Interviewer: The binder covers a patch of helices and loops on a transcriptional regulator from Alphaproteobacteria.

The target sequence is: MEISRSQCPIATSLETIGDRWTLVLVRDLLAGKRKYSDFLDSPERITTSTLADRLNRMEQAGLVRKRAYQERPKRFEYTLTEKGEALLPTLQEICRWANHYMPETWKPPDWFMTRKPA

The starting design, a 73-residue minibinder, is: DNSEFYEEVEELREKIEKYAAWYPDARVFLRAFRKLERELEKNPSKEAIKEFKILKKYFYKFLKYIEKEEKKQ

In silico complex, binder last:
């Protein structure tokens, strides 16, 4: 039996997206960041080792895919899968909740909050 | 004292970080600010202050560009 703590979809989803970084990286990917250095240039100051670990976990979870765009030295781009892109409405609702109860949080740009899921 | 300048530096940091969270094109300003940041601590040189003012000028020019692009919908 390979289930997590329960079959609750909230509890099950937290096994994949319940850390401090995965949804921040989904935000970055939705905003068009694709290269490793792009993610390092974020305001949250993710470390190199954490970023490498989280991108690997996200790939194994089917949230992102990587593609080589340069061979010498070999370098990768990351994009969201359909599964990863489907988190857009979830992020929008987190932003609405946070902005309502913690009004000092940054208001996301209109393009992000009005963006429609595919 | 230089408290007003340090407040200006912190205000620019927060604004650059806010835009870098959502606009990939803002990352060049975040990268430039982080390279300059250490030189702006305690007794910044005239060169560091000049670089800060140039960075601030170009960042606000970038903001005006973003504002124009978002009004074109």
């Amino acid at each position: 039996m390979e289930i997590s703590r329960s079959q609750c979809p909230i509890a099950t989803s937290l096994e994949t997206i319940g850390d401090r970084w995965t949804l921040v990286l989904v935000r970055d990917l939705l905003a068009g960041k694709r290269k490793y250095s792009d993610f390092l240039d974020s305001p949250e100051r993710i470390t190199t080792s954490t970023l490498a670990d989280r991108l690997n976990r996200m790939e194994q979870a089917g949230l992102v895919r990587k593609r080589a765009y340069q061979e010498r030295p070999k370098r990768f781009e990351y994009t969201l899968t359909e599964k990863g892109e489907a988190l857009l409405p979830t992020l929008q609702e987190i932003c609405r909740w946070a902005n309502h109860y913690m009004p000092e949080t940054w208001k996301p740009p209109d393009w992000f909050m009005t963006r429609k899921p595919a | 004292d230089n408290s007003e300048f340090y407040e200006e530096v912190e205000e620019l940091r927060e604004k650059i970080e806010k835009y870098a969270a959502w606009y990939p094109d803002a990352r060049v300003f975040l990268r430039a600010f982080r390279k300059l940041e250490r030189e702006l601590e305690k007794n910044p040189s005239k060169e560091a202050i000049k670089e800060f003012k140039i960075l601030k000028k170009y960042f606000y020019k970038f903001l005006k560009y973003i504002e124009k692009e978002e009004k074109k919908q």

What is that surface like?

Designer: One part is rich in tryptophan and proline, from Trp106 to Phe112. Another is largely polar, with Lys33, Asp38, Asp41, Ser42 and Arg45. The binder meets them with its first two helices and the connecting loop. All structures and binding effects here are computed, not measured.

Interviewer: What does the binder edit Lys18Pro do?

Designer: Lys18, in the first helix, rests against the target's Trp106. The mutant is expected to be a weaker binder. It has no reliable docked position, probably because proline disrupts the helix.

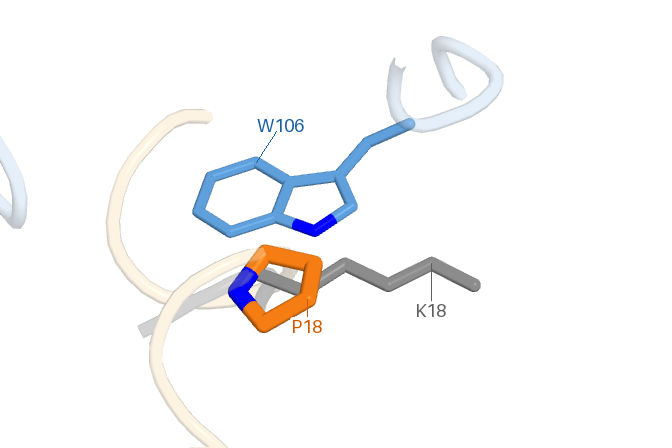
Lys18Pro beside the target's Trp106, with the old side chain in gray, the new one in orange and target residues in blue. These views use one predicted model apiece and draw its polar contacts as dashes; some don't hold up in repeat predictions, and the text doesn't count them.

Interviewer: And Arg34Ala, in the second helix?

Designer: Arg34 hydrogen-bonds to the backbone of the target's Ser42 and lies against its Arg45, despite their like charges. Weaker binding is expected with alanine. The placement becomes uncertain, suggesting that arginine helps anchor the binder.

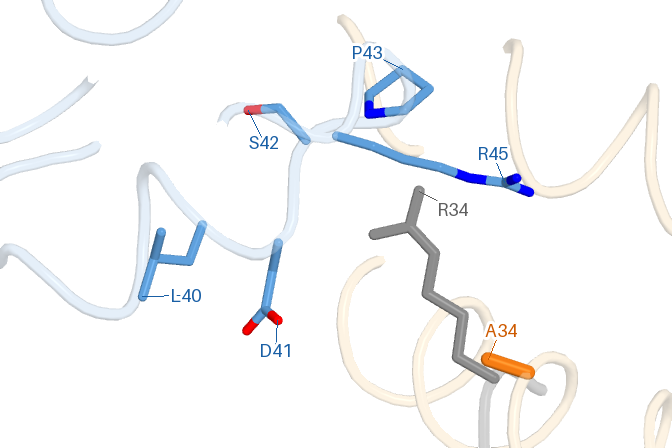
Arg34Ala with target residues Leu40 through Pro43 and Arg45.

Interviewer: Does Arg34Gln, which keeps a polar side chain, behave differently?

Designer: It replaces the same Ser42 and Arg45 contacts, and it too is expected to be a weaker binder. Glutamine only grazes Arg45, although binder Glu17 gains a salt bridge there. It may be too short to reach Ser42.

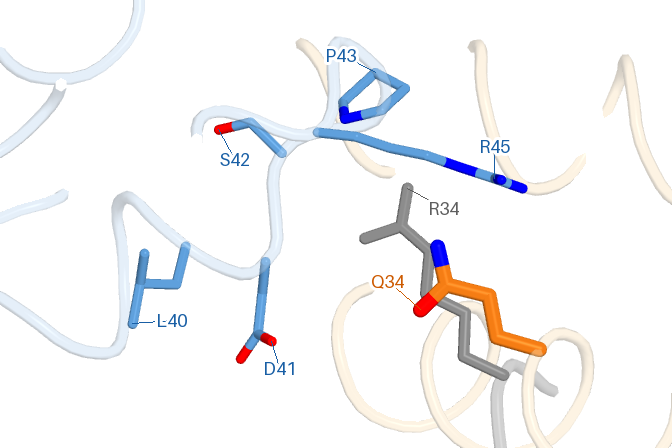
Arg34Gln near the target's Ser42, Pro43 and Arg45.

Interviewer: What about a hydrophobic residue, with Arg34Ile?

Designer: Against the parent sequence, with its arginine reaching Ser42, the expectation is again a weaker binder. Isoleucine hardly meets Arg45, and the same Glu17 bridge appears. Arginine's reach and hydrogen bonding seem to outweigh any charge repulsion.

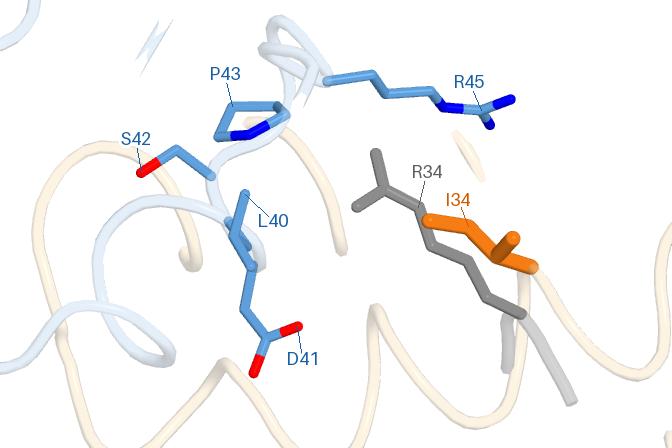
Arg34Ile near the target's Ser42, Pro43 and Arg45.

Interviewer: Binder Glu37, further along that helix, forms a salt bridge with the target's Arg45. What happens with Glu37Tyr?

Designer: Binding is expected to stay about the same, so glutamate remains. Tyrosine makes no lasting contact, which suggests the bridge contributes little.

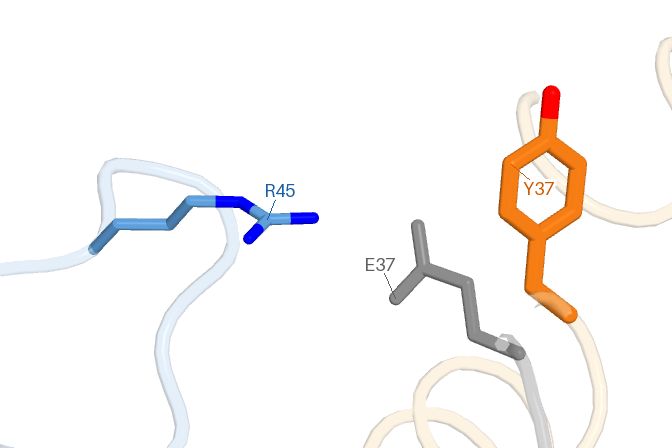
Glu37Tyr beside the target's Arg45.

Interviewer: How does Pro24Ala fare?

Designer: Pro24 begins the second helix, touching the target's Ala31, Gly32 and Lys33. This mutant is expected to bind about as well, and proline stays. Alanine touches only Gly32, while binder Leu30 and Arg34 pick up contacts with the target's Pro43, perhaps compensating.

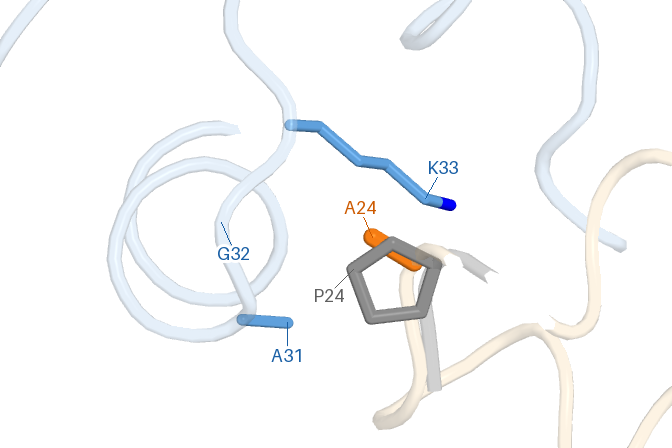
Pro24Ala with the target's Ala31, Gly32 and Lys33.

Interviewer: What about Arg27Lys on the binder?

Designer: That second-helix arginine lies against the target's Asp38 and forms a salt bridge with it. No real change in binding is expected, and the edit is not kept. Lysine preserves the bridge and touches the target's Asp41, so either positive side chain appears to serve.

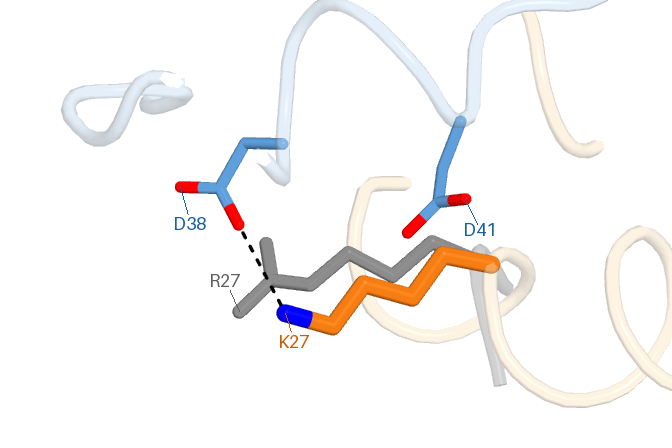
Binder Arg27Lys with the target's Asp38 and Asp41.

Interviewer: Back in the first helix, what does Lys18Tyr do?

Designer: It replaces the lysine lying on the target's Trp106. The mutant is expected to be a much stronger binder and becomes the parent sequence. Tyrosine keeps that contact and hydrogen-bonds to the backbone of the target's Lys107. Binder Trp22 gains contact with the target's Trp111, and Arg34 bonds to its Pro43 backbone, though binder Ala21 loses a backbone hydrogen bond. An aromatic ring probably suits the tryptophan, with the hydroxyl adding a polar anchor.

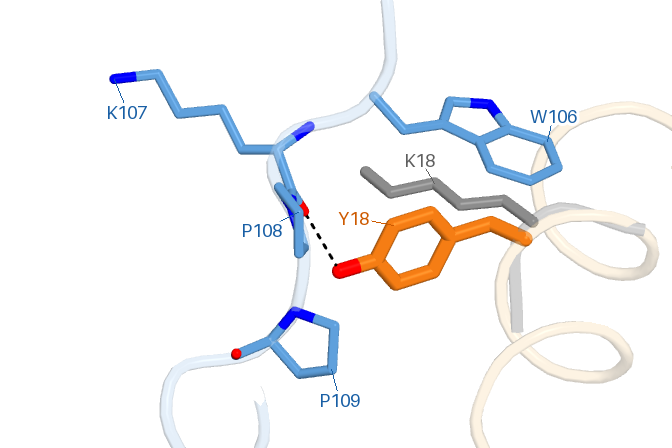
Lys18Tyr with the target's Trp106, Lys107, Pro108 and Pro109.

Interviewer: And Ala21Gln, a turn further on?

Designer: Ala21 nestles against the target's Pro43 and Trp106. With glutamine, a much weaker binder is expected. It hydrogen-bonds to the target's Arg27 and Asp28, but binder Glu17 and Arg34 lose their contacts with Pro43, and binder Tyr23 leaves the target's Pro109. The extra bulk likely pushes the surfaces apart.

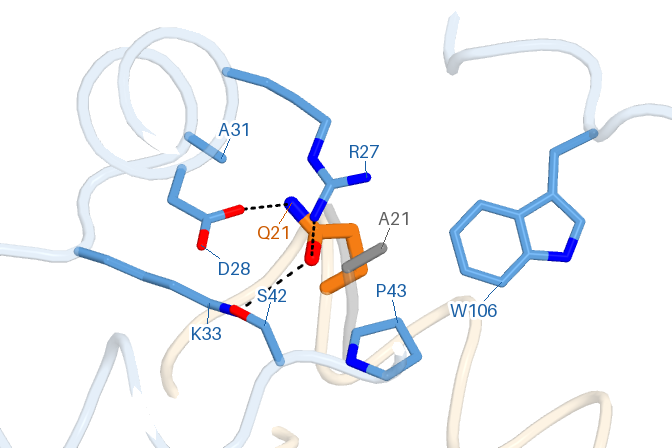
Ala21Gln among the target's Arg27, Asp28, Pro43 and Trp106.

Interviewer: How does Arg27Lys behave with Tyr18 in place?

Designer: Here the binder's arginine touches the target's Asp38 and Asp41, with a salt bridge to Asp38. Expected binding is again essentially unchanged, so arginine stays. Lysine retains the bridge and the Asp41 contact, consistent with charge being what matters.

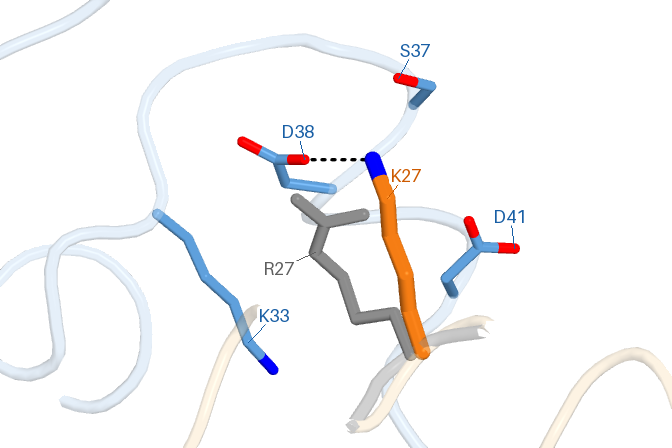
Binder Arg27Lys near the target's Lys33, Ser37, Asp38 and Asp41.

Interviewer: Tyr23, in the binder's loop, lies against the target's Pro109 and Trp111. What of Tyr23Met?

Designer: That mutant is expected to be a weaker binder. Methionine holds no steady contact with the target. A flat ring presumably fits against proline and tryptophan better than a flexible chain does.

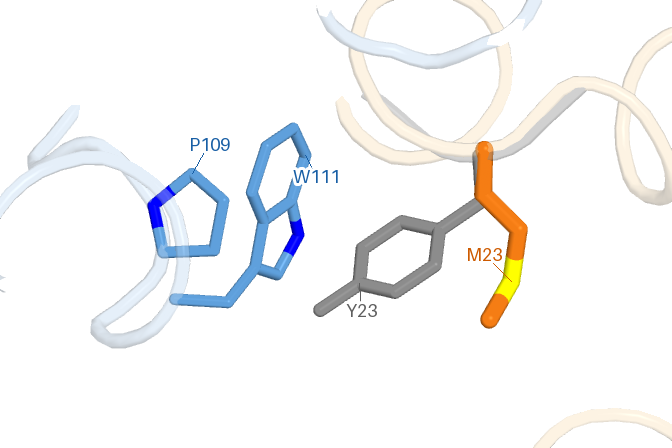
Tyr23Met beside the target's Pro109 and Trp111.

Interviewer: What does Ala21Arg bring?

Designer: It replaces the alanine against the target's Pro43 and Trp106, and binding is expected to be far weaker. Arginine keeps those contacts and forms a salt bridge with the target's Glu44, but sits close to the target's positive Arg27. Neighboring contacts rearrange, with binder Glu17 losing Trp106 and Tyr23 losing Pro109. Crowding is the likely cause, perhaps worsened by repulsion.

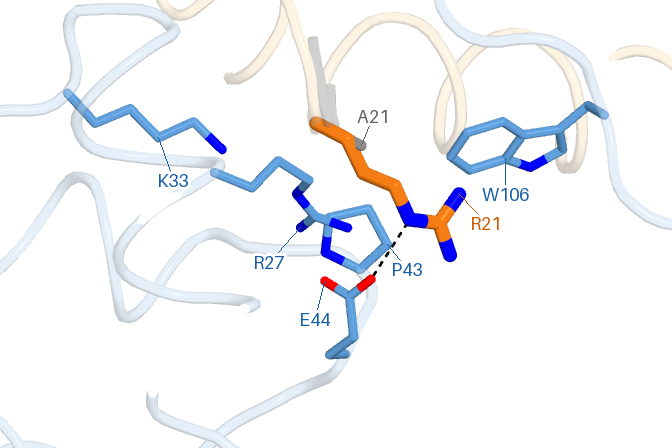
Ala21Arg among the target's Arg27, Lys33, Pro43, Glu44 and Trp106.

Interviewer: And Pro24Tyr?

Designer: The proline sits on the target's Ala31, Gly32 and Lys33. This mutant is expected to be a stronger binder, and it becomes the parent sequence, with Tyr18 retained. Tyrosine gives up Ala31, keeps Gly32 and Lys33, and reaches the target's Asp38. Binder Ala21 regains its backbone hydrogen bond to the target's Arg27, while binder Trp22 trades packing on Trp111 for a backbone hydrogen bond. Since alanine made little difference here, the gain probably comes from the ring's reach rather than from removing proline.

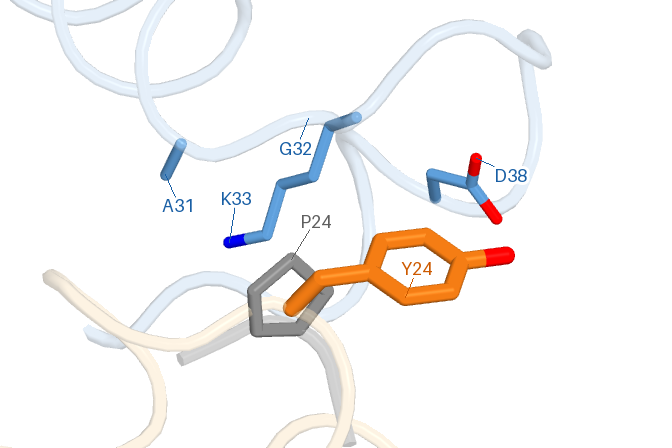
Pro24Tyr with the target's Ala31, Gly32, Lys33 and Asp38.

Interviewer: Next door on the binder, Asp25 has no stable target contact. Does Asp25Gly matter?

Designer: Expected binding hardly moves, and aspartate is retained. Glycine makes no steady contact either, so the position seems to lie outside the interface.

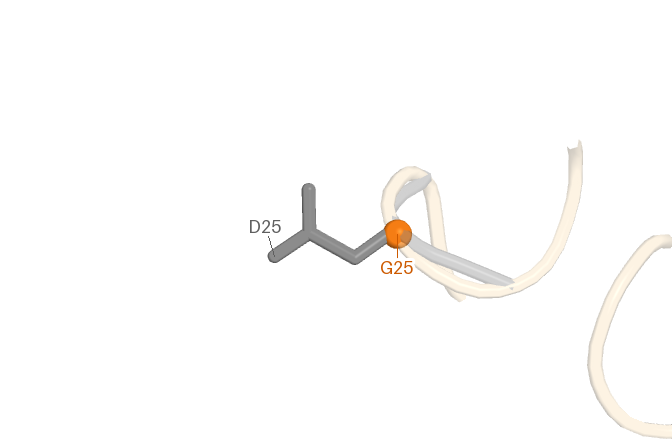
Asp25Gly, with no target residue close enough to be drawn.

Interviewer: What about a ring at position 21, with Ala21Tyr?

Designer: Ala21 now touches the target's Pro43 and Trp106 and bonds through its backbone to the target's Arg27. The mutant is expected to be a far weaker binder. No dependable pose emerges. Together with glutamine and arginine, this points to a space too tight for large side chains.

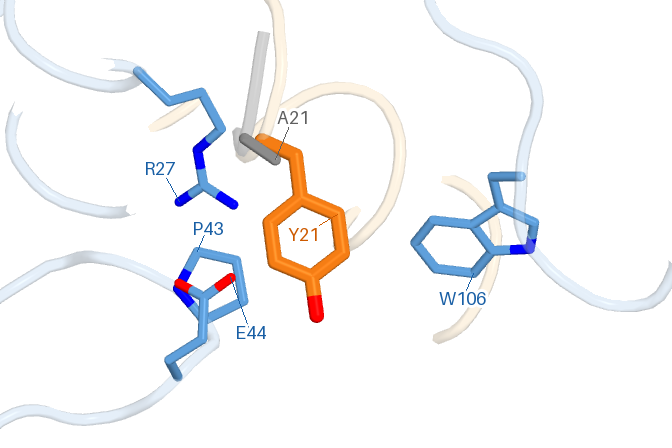
Ala21Tyr among the target's Arg27, Pro43, Glu44 and Trp106.

Interviewer: And Phe29Tyr, in the second helix?

Designer: Phe29 does not consistently touch the target. The mutant is expected to be neither stronger nor weaker, and is set aside. Tyrosine also stays clear, so its hydroxyl apparently finds no partner on the target.

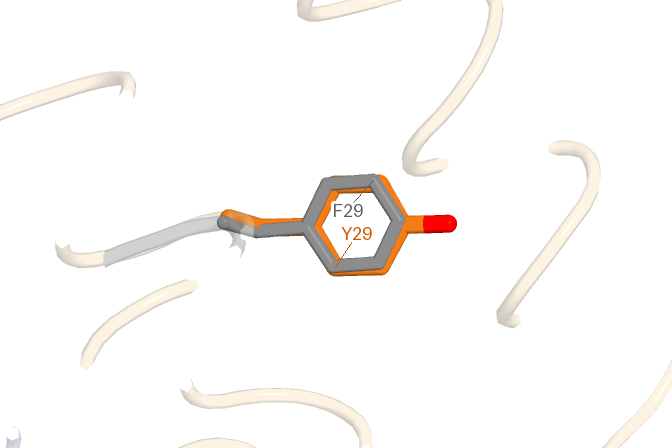
Phe29Tyr, with no target residue near enough to show.

Interviewer: What happens with Tyr58Lys, in the third helix?

Designer: Tyr58 has no lasting target contact. Similar binding is expected, and the parent sequence stands. Lysine makes none either, probably because this helix sits away from the interface.

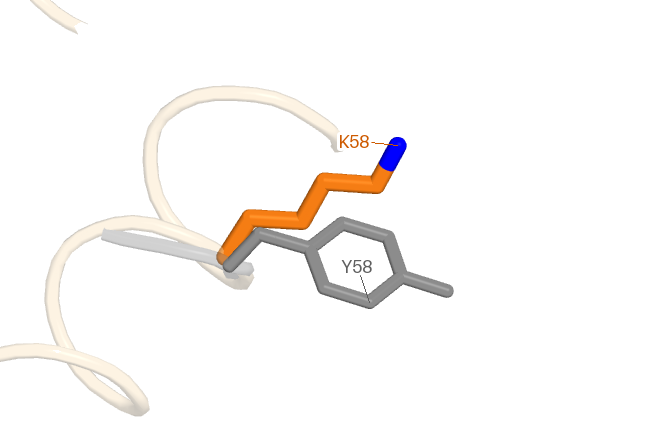
Tyr58Lys, too far from the target for any of its residues to be drawn.

Interviewer: Binder Arg31, in the second helix, lies against the target's Asp41 in a salt bridge. How does Arg31Pro do?

Designer: A much weaker binder is expected. The mutant has no trustworthy binding position. Proline both removes the charge and probably distorts the helix, and this edit cannot separate those effects.

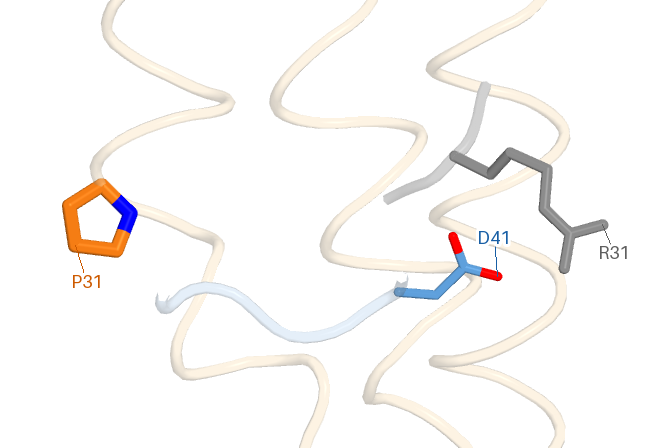
Arg31Pro near the target's Asp41, with the mutant laid onto the parent sequence's pose.

Interviewer: Which design comes out best overall?

Designer: The one carrying Lys18Tyr and Pro24Tyr. It is expected to be a much stronger binder than the starting design, and its interface is predicted with confidence.

Its sequence is: DNSEFYEEVEELREKIEYYAAWYYDARVFLRAFRKLERELEKNPSKEAIKEFKILKKYFYKFLKYIEKEEKKQ

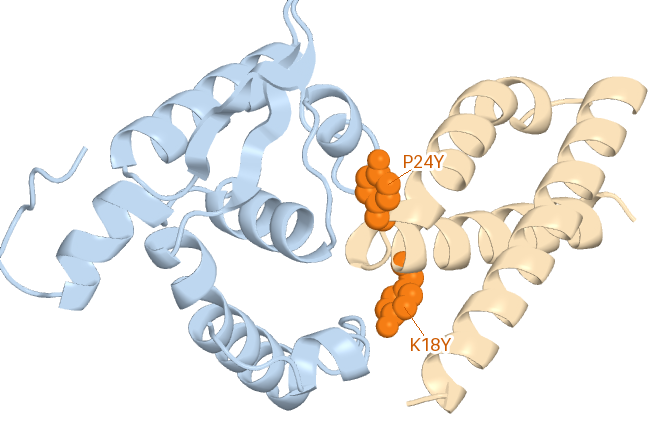
The whole final complex, with the target in pale blue, the binder in pale orange and the side chains that differ from the start as orange spheres.

Interviewer: So what does this target want from a binder?

Designer: The predictions favor aromatic rings against its tryptophan and proline patch: binder Tyr18 on Trp106, with a hydrogen bond to the Lys107 backbone, and Tyr23 on Pro109 and Trp111. Binder Trp22 also lies there, though no edit tests it. Tyrosine is favored at binder position 24 too, spanning the target's Gly32, Lys33 and Asp38, while position 21 does best with a small alanine against Pro43 and Trp106.

On the polar side, they favor arginine at binder position 34, reaching the backbone of the target's Ser42 and Pro43. Arginine or lysine at position 27 pairs with Asp38, and Arg31 pairs with Asp41. Binder positions 25, 29, 37 and 58 tolerate the edits tried. The predictions argue against bulk at 21, shorter side chains at 34, losing the ring at 23, and proline within the contacting helices at 18 or 31.